Designing a nanobody against an addiction module antidote protein

The surface that this nanobody covers on its target, an addiction module antidote protein, is mostly helical. It runs from a hydrophobic patch of valine, leucine, methionine and tyrosine, past several small alanines, to an acidic stretch where a helix gives way to a loop.

The target sequence is: MKRHDDAVVEMLRQDPGMALDYLRAAFDELDEQGGEAAFLMALRHVVEAQGGMAVVAERAKVSRESLYRALSPKGNPTLRTMTAVIKATGIQFHDLMHVH

The starting nanobody is: EVQLVESGGGLVQPGGSLRLSCAASGFSLSLWYMYWVRQAPGKGLEWVSEIDQDGTTTKYADSVEGRFTISRDNAKNTLYLQMNSLRPEDTAVYYCAKRVRPGPPSPGSSDSRGQGTLVTVSS

All structures and outcomes here are computed predictions, which no measurement has verified. Residues are numbered sequentially along each chain, with no antibody scheme. Each step makes one edit to the working design, the best nanobody so far.

What happens when Lys98His puts a ring in place of a lysine in the binder's CDR3? The edit is predicted to be harmful. Lys98 forms a salt bridge with target Asp21, whereas the variant cannot be placed reliably on the target. Histidine is shorter and mostly uncharged, so it probably cannot maintain that pairing.

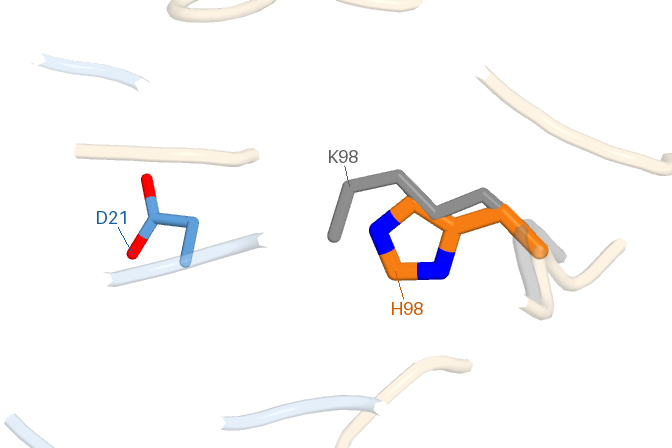
Lys98His beside target Asp21, with the old side chain in gray, the new one in orange and the target in blue. Throughout, dashed lines are the polar contacts of just the one model drawn; the text counts only contacts that most of the models share.

Does the methyl group added by Ser106Thr, further along CDR3, make a difference? It is predicted to be neutral, and serine stays. Both residues hydrogen-bond to target Glu32 and rest against it, as their similar chemistry would suggest.

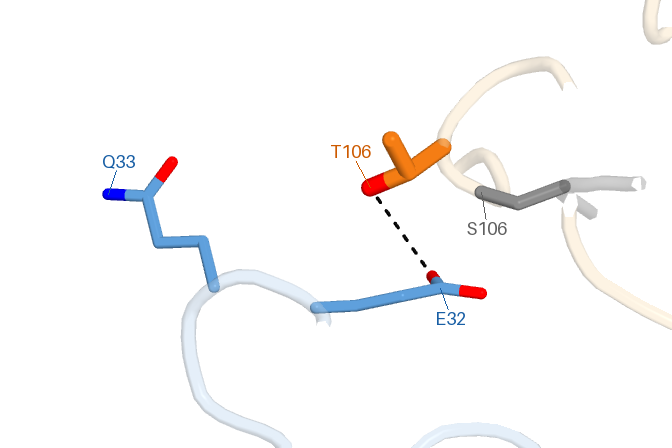
Ser106Thr with target Glu32 and Gln33.

What about Gly108Asn, which gives a CDR3 glycine a polar side chain? It is predicted to be harmless, but brings no gain and is not kept. Neither residue makes lasting contact with the target.

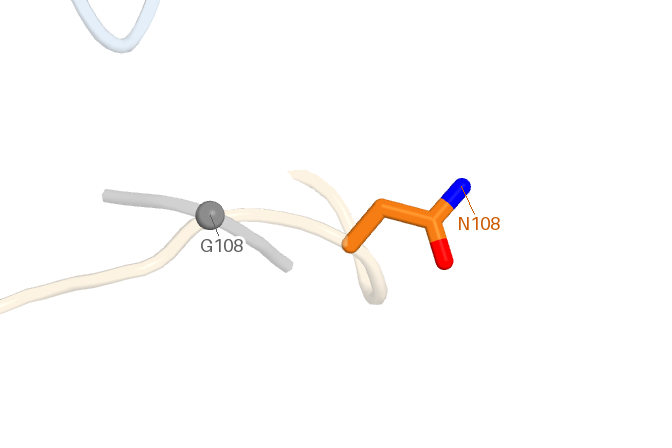
Gly108Asn, with the old binder laid onto the new pose and no target residue close enough to draw.

How does CDR3 respond to Val100Lys? The edit is predicted to impair binding severely. Val100 sits against target Tyr22 and Ala26, and with lysine no convincing complex emerges. A long, charged side chain seems ill suited to this nonpolar spot.

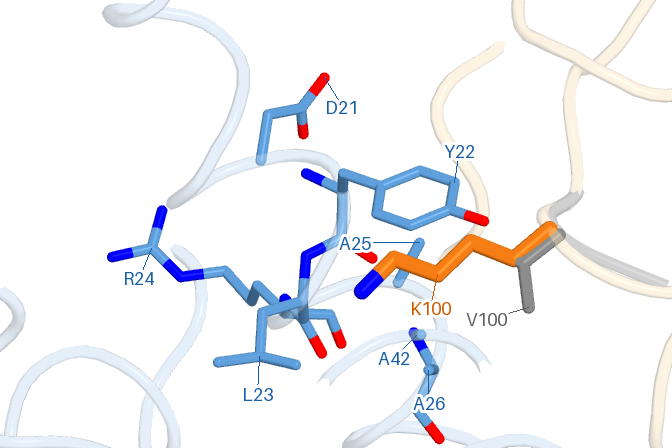
Val100Lys laid onto the earlier design's pose, among target residues including Tyr22, Ala25 and Ala26.

Turning to CDR1, what does Leu31Phe do? It gives a poorer predicted binder. Leu31 lies on the target's hydrophobic patch of Val8, Leu12, Met18 and Tyr22, while the variant's placement is uncertain. Both side chains are hydrophobic, so the difficulty in this design may be the ring's size or shape.

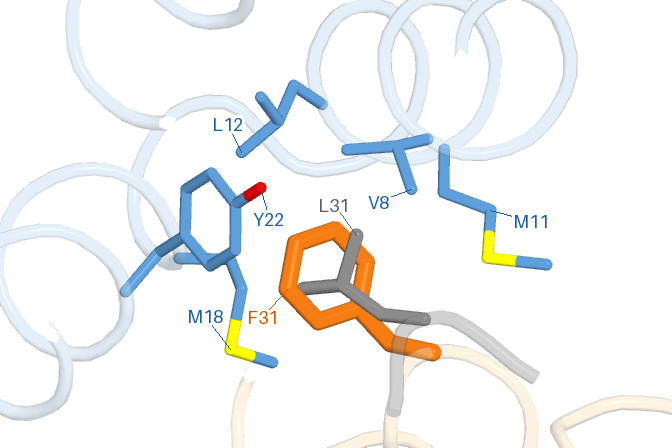
Leu31Phe with target Val8, Met11, Leu12, Met18 and Tyr22.

What follows from reversing a CDR3 charge with Arg101Glu? The change is predicted to be strongly deleterious. Arg101 forms a salt bridge with target Glu29, hydrogen-bonds to the backbone of Gln33 and Gly34, and leans on Ala38. The variant finds no dependable binding position. Glutamate cannot donate those hydrogen bonds and would probably be repelled by Glu29.

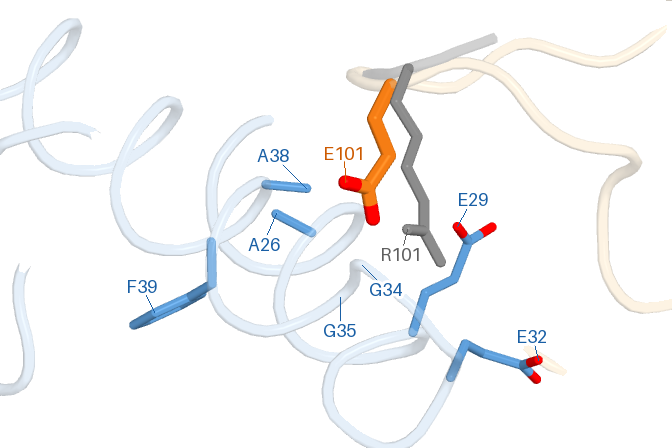
Arg101Glu laid onto the earlier design's pose, near target Glu29, Glu32, Gly34 and Ala38.

How does a hydrophobic residue fare at binder position 98, as Lys98Leu? It is predicted to be very harmful. Leucine has no way to form the salt bridge with target Asp21, and the complex is again unresolved. Together with the histidine result, this suggests that the working design relies on a positive charge here.

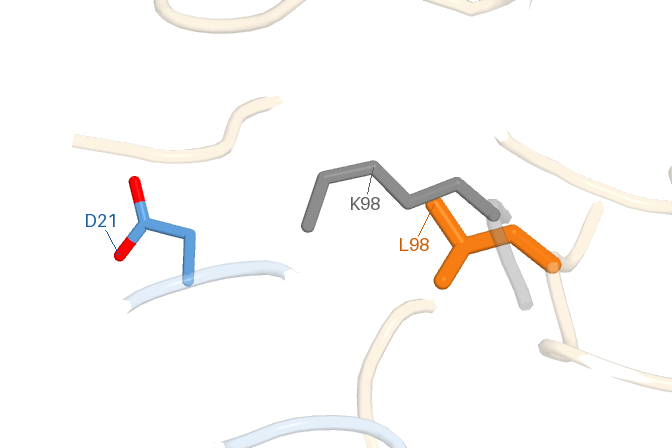
Lys98Leu beside target Asp21.

What if Asp111Asn turns a CDR3 acid into its amide? This is predicted to improve binding, and Asn111 joins the working design. Asp111 has no stable target contact and asparagine only grazes target Glu29, so direct contacts explain little. A plausible reason is that shedding a negative charge eases repulsion from the target's acidic stretch.

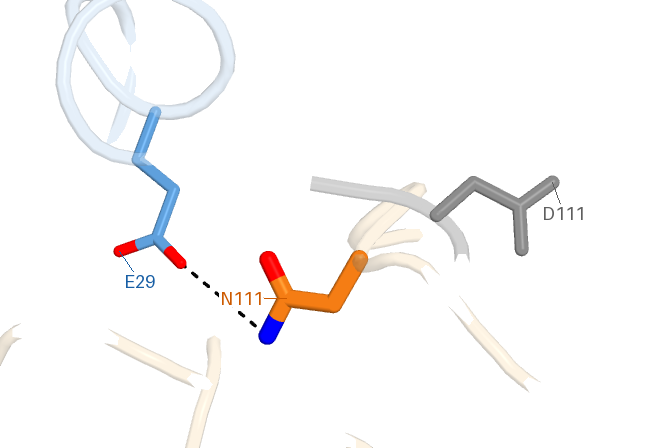
Asp111Asn near target Glu29, with the old binder laid onto the new pose.

Does it matter if Tyr33Phe removes a hydroxyl from CDR1? The edit is predicted to be neutral, so tyrosine remains. Either ring just brushes target His4, and the hydroxyl appears to contribute little.

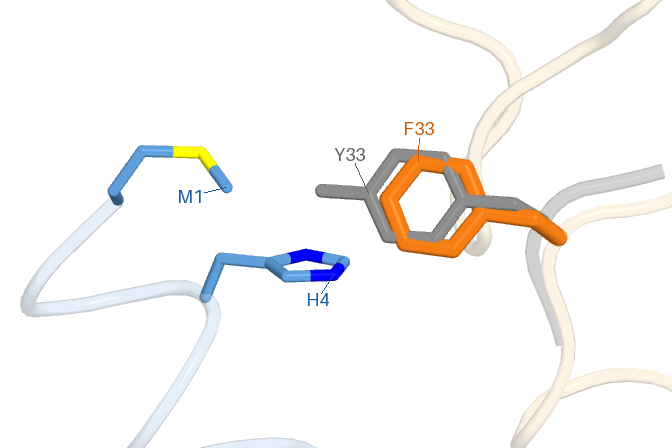
Tyr33Phe with target Met1 and His4.

With Asn111 in place, how does Leu31Phe fare? It is again predicted to be deleterious. Leucine now touches target Met11 as well as Val8, Leu12, Met18 and Tyr22, while phenylalanine yields no trustworthy arrangement. The change in CDR3 has apparently done nothing to accommodate the ring.

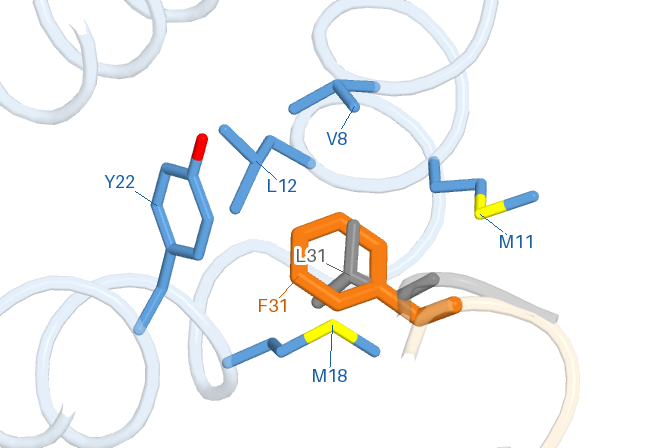
Leu31Phe among target Val8, Met11, Leu12, Met18 and Tyr22.

Next door in CDR1, what comes of the smaller aromatic ring of Trp32Phe? The result is a far better predicted binder, which becomes the working design. Tryptophan lies against target Asp21, Tyr22 and Ala25, and phenylalanine keeps Tyr22 and Ala25. Elsewhere, binder Phe27 gains contact with target Asp21, while binder Val100 reaches target Ala25 and makes a backbone hydrogen bond to Glu29.

The smaller ring may let the neighboring loops settle more closely on the helix. There are losses too: binder Leu31 leaves target Val8, and the salt bridge from binder Lys98 to target Asp21 disappears. An interaction that seems important in one design can thus be absent from a better one.

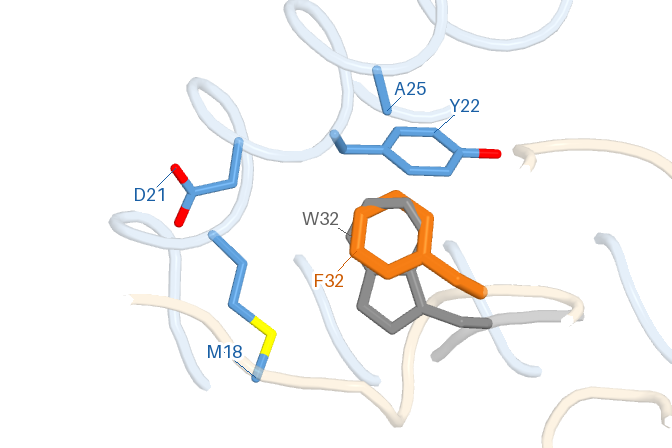
Trp32Phe with target Met18, Asp21, Tyr22 and Ala25.

Back in CDR3, what does Asn111Ser change? It is predicted to be harmless, without improving on asparagine, which stays. Asn111 skims target Asp28, Glu29 and Glu32, whereas serine has no persistent contact. This fits the idea that the earlier gain comes from removing the acid.

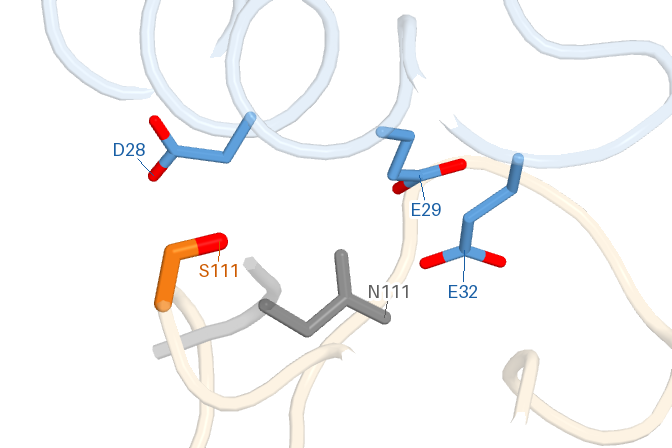
Asn111Ser near target Asp28, Glu29 and Glu32.

How does Ser28Glu in CDR1 turn out? It is predicted to impair binding. Both residues touch target Met18, and the variant even adds a hydrogen bond from binder Ser112 to target Asp28, so the contacts do not explain the result. One possibility is that a charge is costly beside the hydrophobic patch.

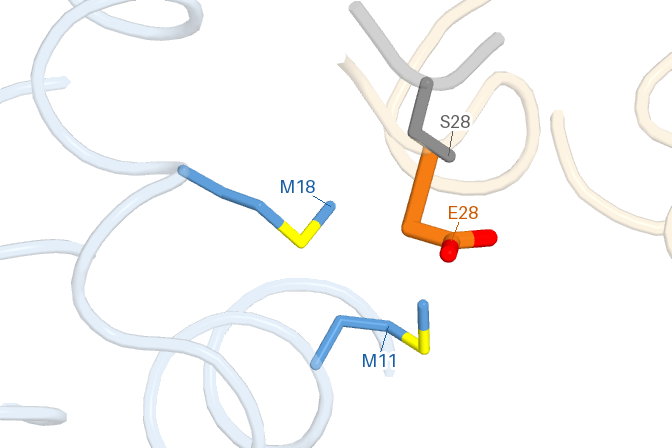
Ser28Glu with target Met11 and Met18.

What does Val100Arg do to the working design? It is predicted to be highly deleterious. The binder's valine now nestles among target Tyr22, Ala25, Ala26 and Met41, with its backbone bonded to Glu29. Arginine, like lysine, leaves no credible complex, presumably because the site has neither room for its length nor a partner for its charge.

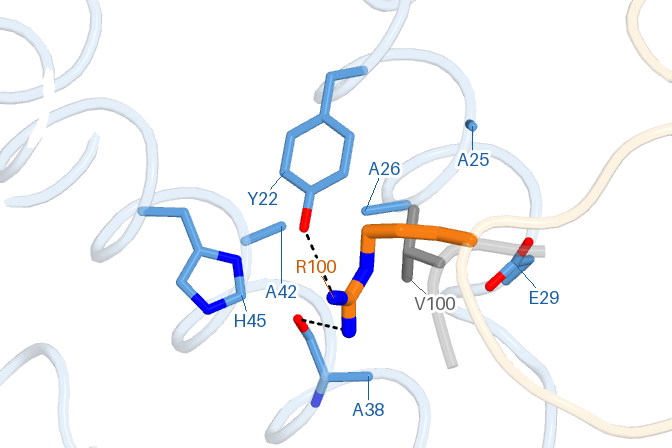
Val100Arg among target residues including Tyr22, Ala25, Ala26 and Glu29.

In CDR2, what is the effect of lengthening an acid by one carbon with Asp54Glu? The edit is predicted to be harmful. Asp54 forms a salt bridge with target Arg3, but glutamate holds no steady contact. Since the charge is unchanged, the pairing probably depends on reach and geometry.

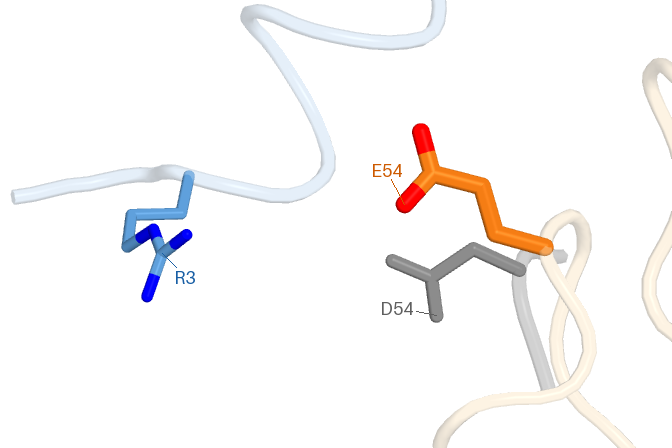
Asp54Glu beside target Arg3.

Now that its neighbor is Phe32, what does Leu31Phe bring? This time it is predicted to be neutral, and leucine is retained. Either residue contacts target Met11, Leu12, Met18 and Tyr22. Binder Phe27 trades target Asp21 for Met18, which binder Phe32 also picks up. The smaller neighbor may leave space for the ring, a reminder that an edit's effect depends on its surroundings.

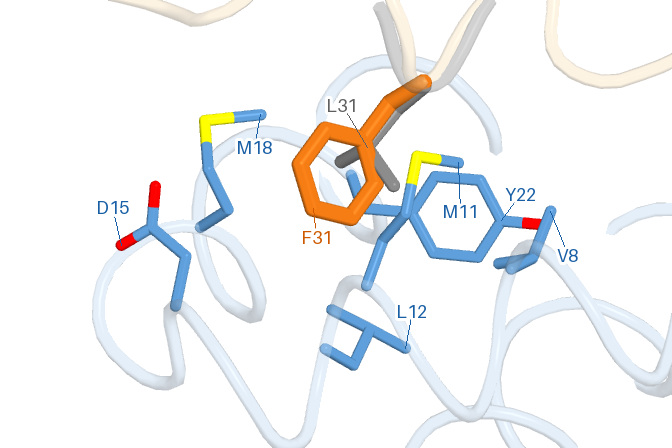
Leu31Phe with target residues including Met11, Leu12, Met18 and Tyr22.

What about exchanging one aliphatic side chain for another with Val100Leu? The variant is a much poorer predicted binder. Leucine keeps target Tyr22, Ala25 and Ala26 and the backbone bond to Glu29, but loses Met41. Binder Phe27, Leu31 and Asp52 also stop packing against target Asp21, Leu12 and His4, respectively, although binder Gln53 now leans on His4. The extra bulk seems to shift the whole interface. All the replacements tried here are longer than valine, so size could account for every one.

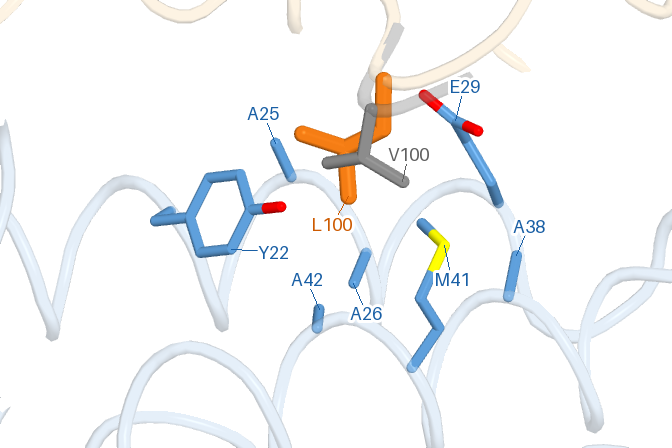
Val100Leu among target residues including Tyr22, Ala25, Ala26 and Met41.

And if Leu31Ile moves the branch point of a CDR1 side chain? This is predicted to be beneficial, and the edit is kept. Isoleucine holds target Met11, Leu12, Met18 and Tyr22 and recovers Val8. Binder Tyr33 now rests on target His4, while binder Gln53 gives up a hydrogen bond to His4 and meets target Met11. Leucine and isoleucine are the same size, so a better match of shape is the likely cause.

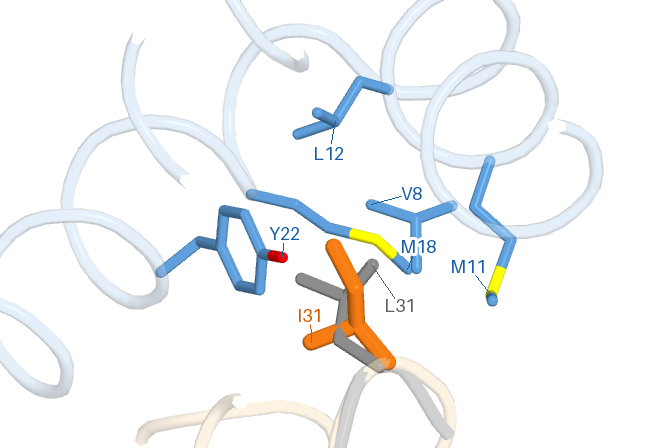
Leu31Ile with target Val8, Met11, Leu12, Met18 and Tyr22.

The best design overall carries Leu31Ile/Trp32Phe/Asp111Asn. It is a far better predicted binder than the starting nanobody, and its interface is modelled with confidence.

Its sequence is: EVQLVESGGGLVQPGGSLRLSCAASGFSLSIFYMYWVRQAPGKGLEWVSEIDQDGTTTKYADSVEGRFTISRDNAKNTLYLQMNSLRPEDTAVYYCAKRVRPGPPSPGSSNSRGQGTLVTVSS

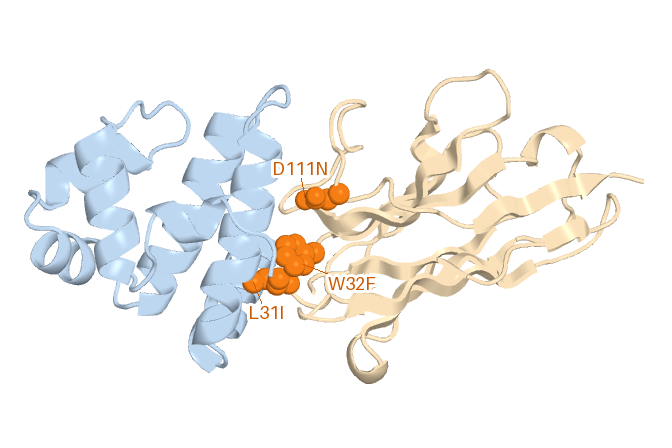
The whole final complex, with the target in pale blue, the binder in pale orange and the side chains of Leu31Ile/Trp32Phe/Asp111Asn as orange spheres.

What, then, does this target want from a binder? The predictions favor closely fitted hydrophobic side chains at the center. Isoleucine at binder position 31 covers the target patch from Val8 to Tyr22, phenylalanine at 32 lies on target Tyr22 and Ala25, and valine at 100 fits among target Tyr22, Ala25, Ala26 and Met41.

Around that center they favor complementary charges. Binder Arg101 pairs with target Glu29 and Glu32 and bonds to the loop backbone, while the short acid Asp54 in CDR2 pairs with target Arg3. Binder Arg99 and Asp52 add salt bridges to target Glu32 and Arg3, respectively, though no step tests them. An uncharged polar residue suits position 111, and positions 33, 106 and 108 tolerate the modest changes tried.

The predictions argue against longer side chains at binder position 100, tryptophan at 32, glutamate at 54, and acids at 28, 101 or 111. Phenylalanine at 31 is neutral at best. Lys98 is the safer choice at its position, although both replacements come from a design in which its salt bridge is still present.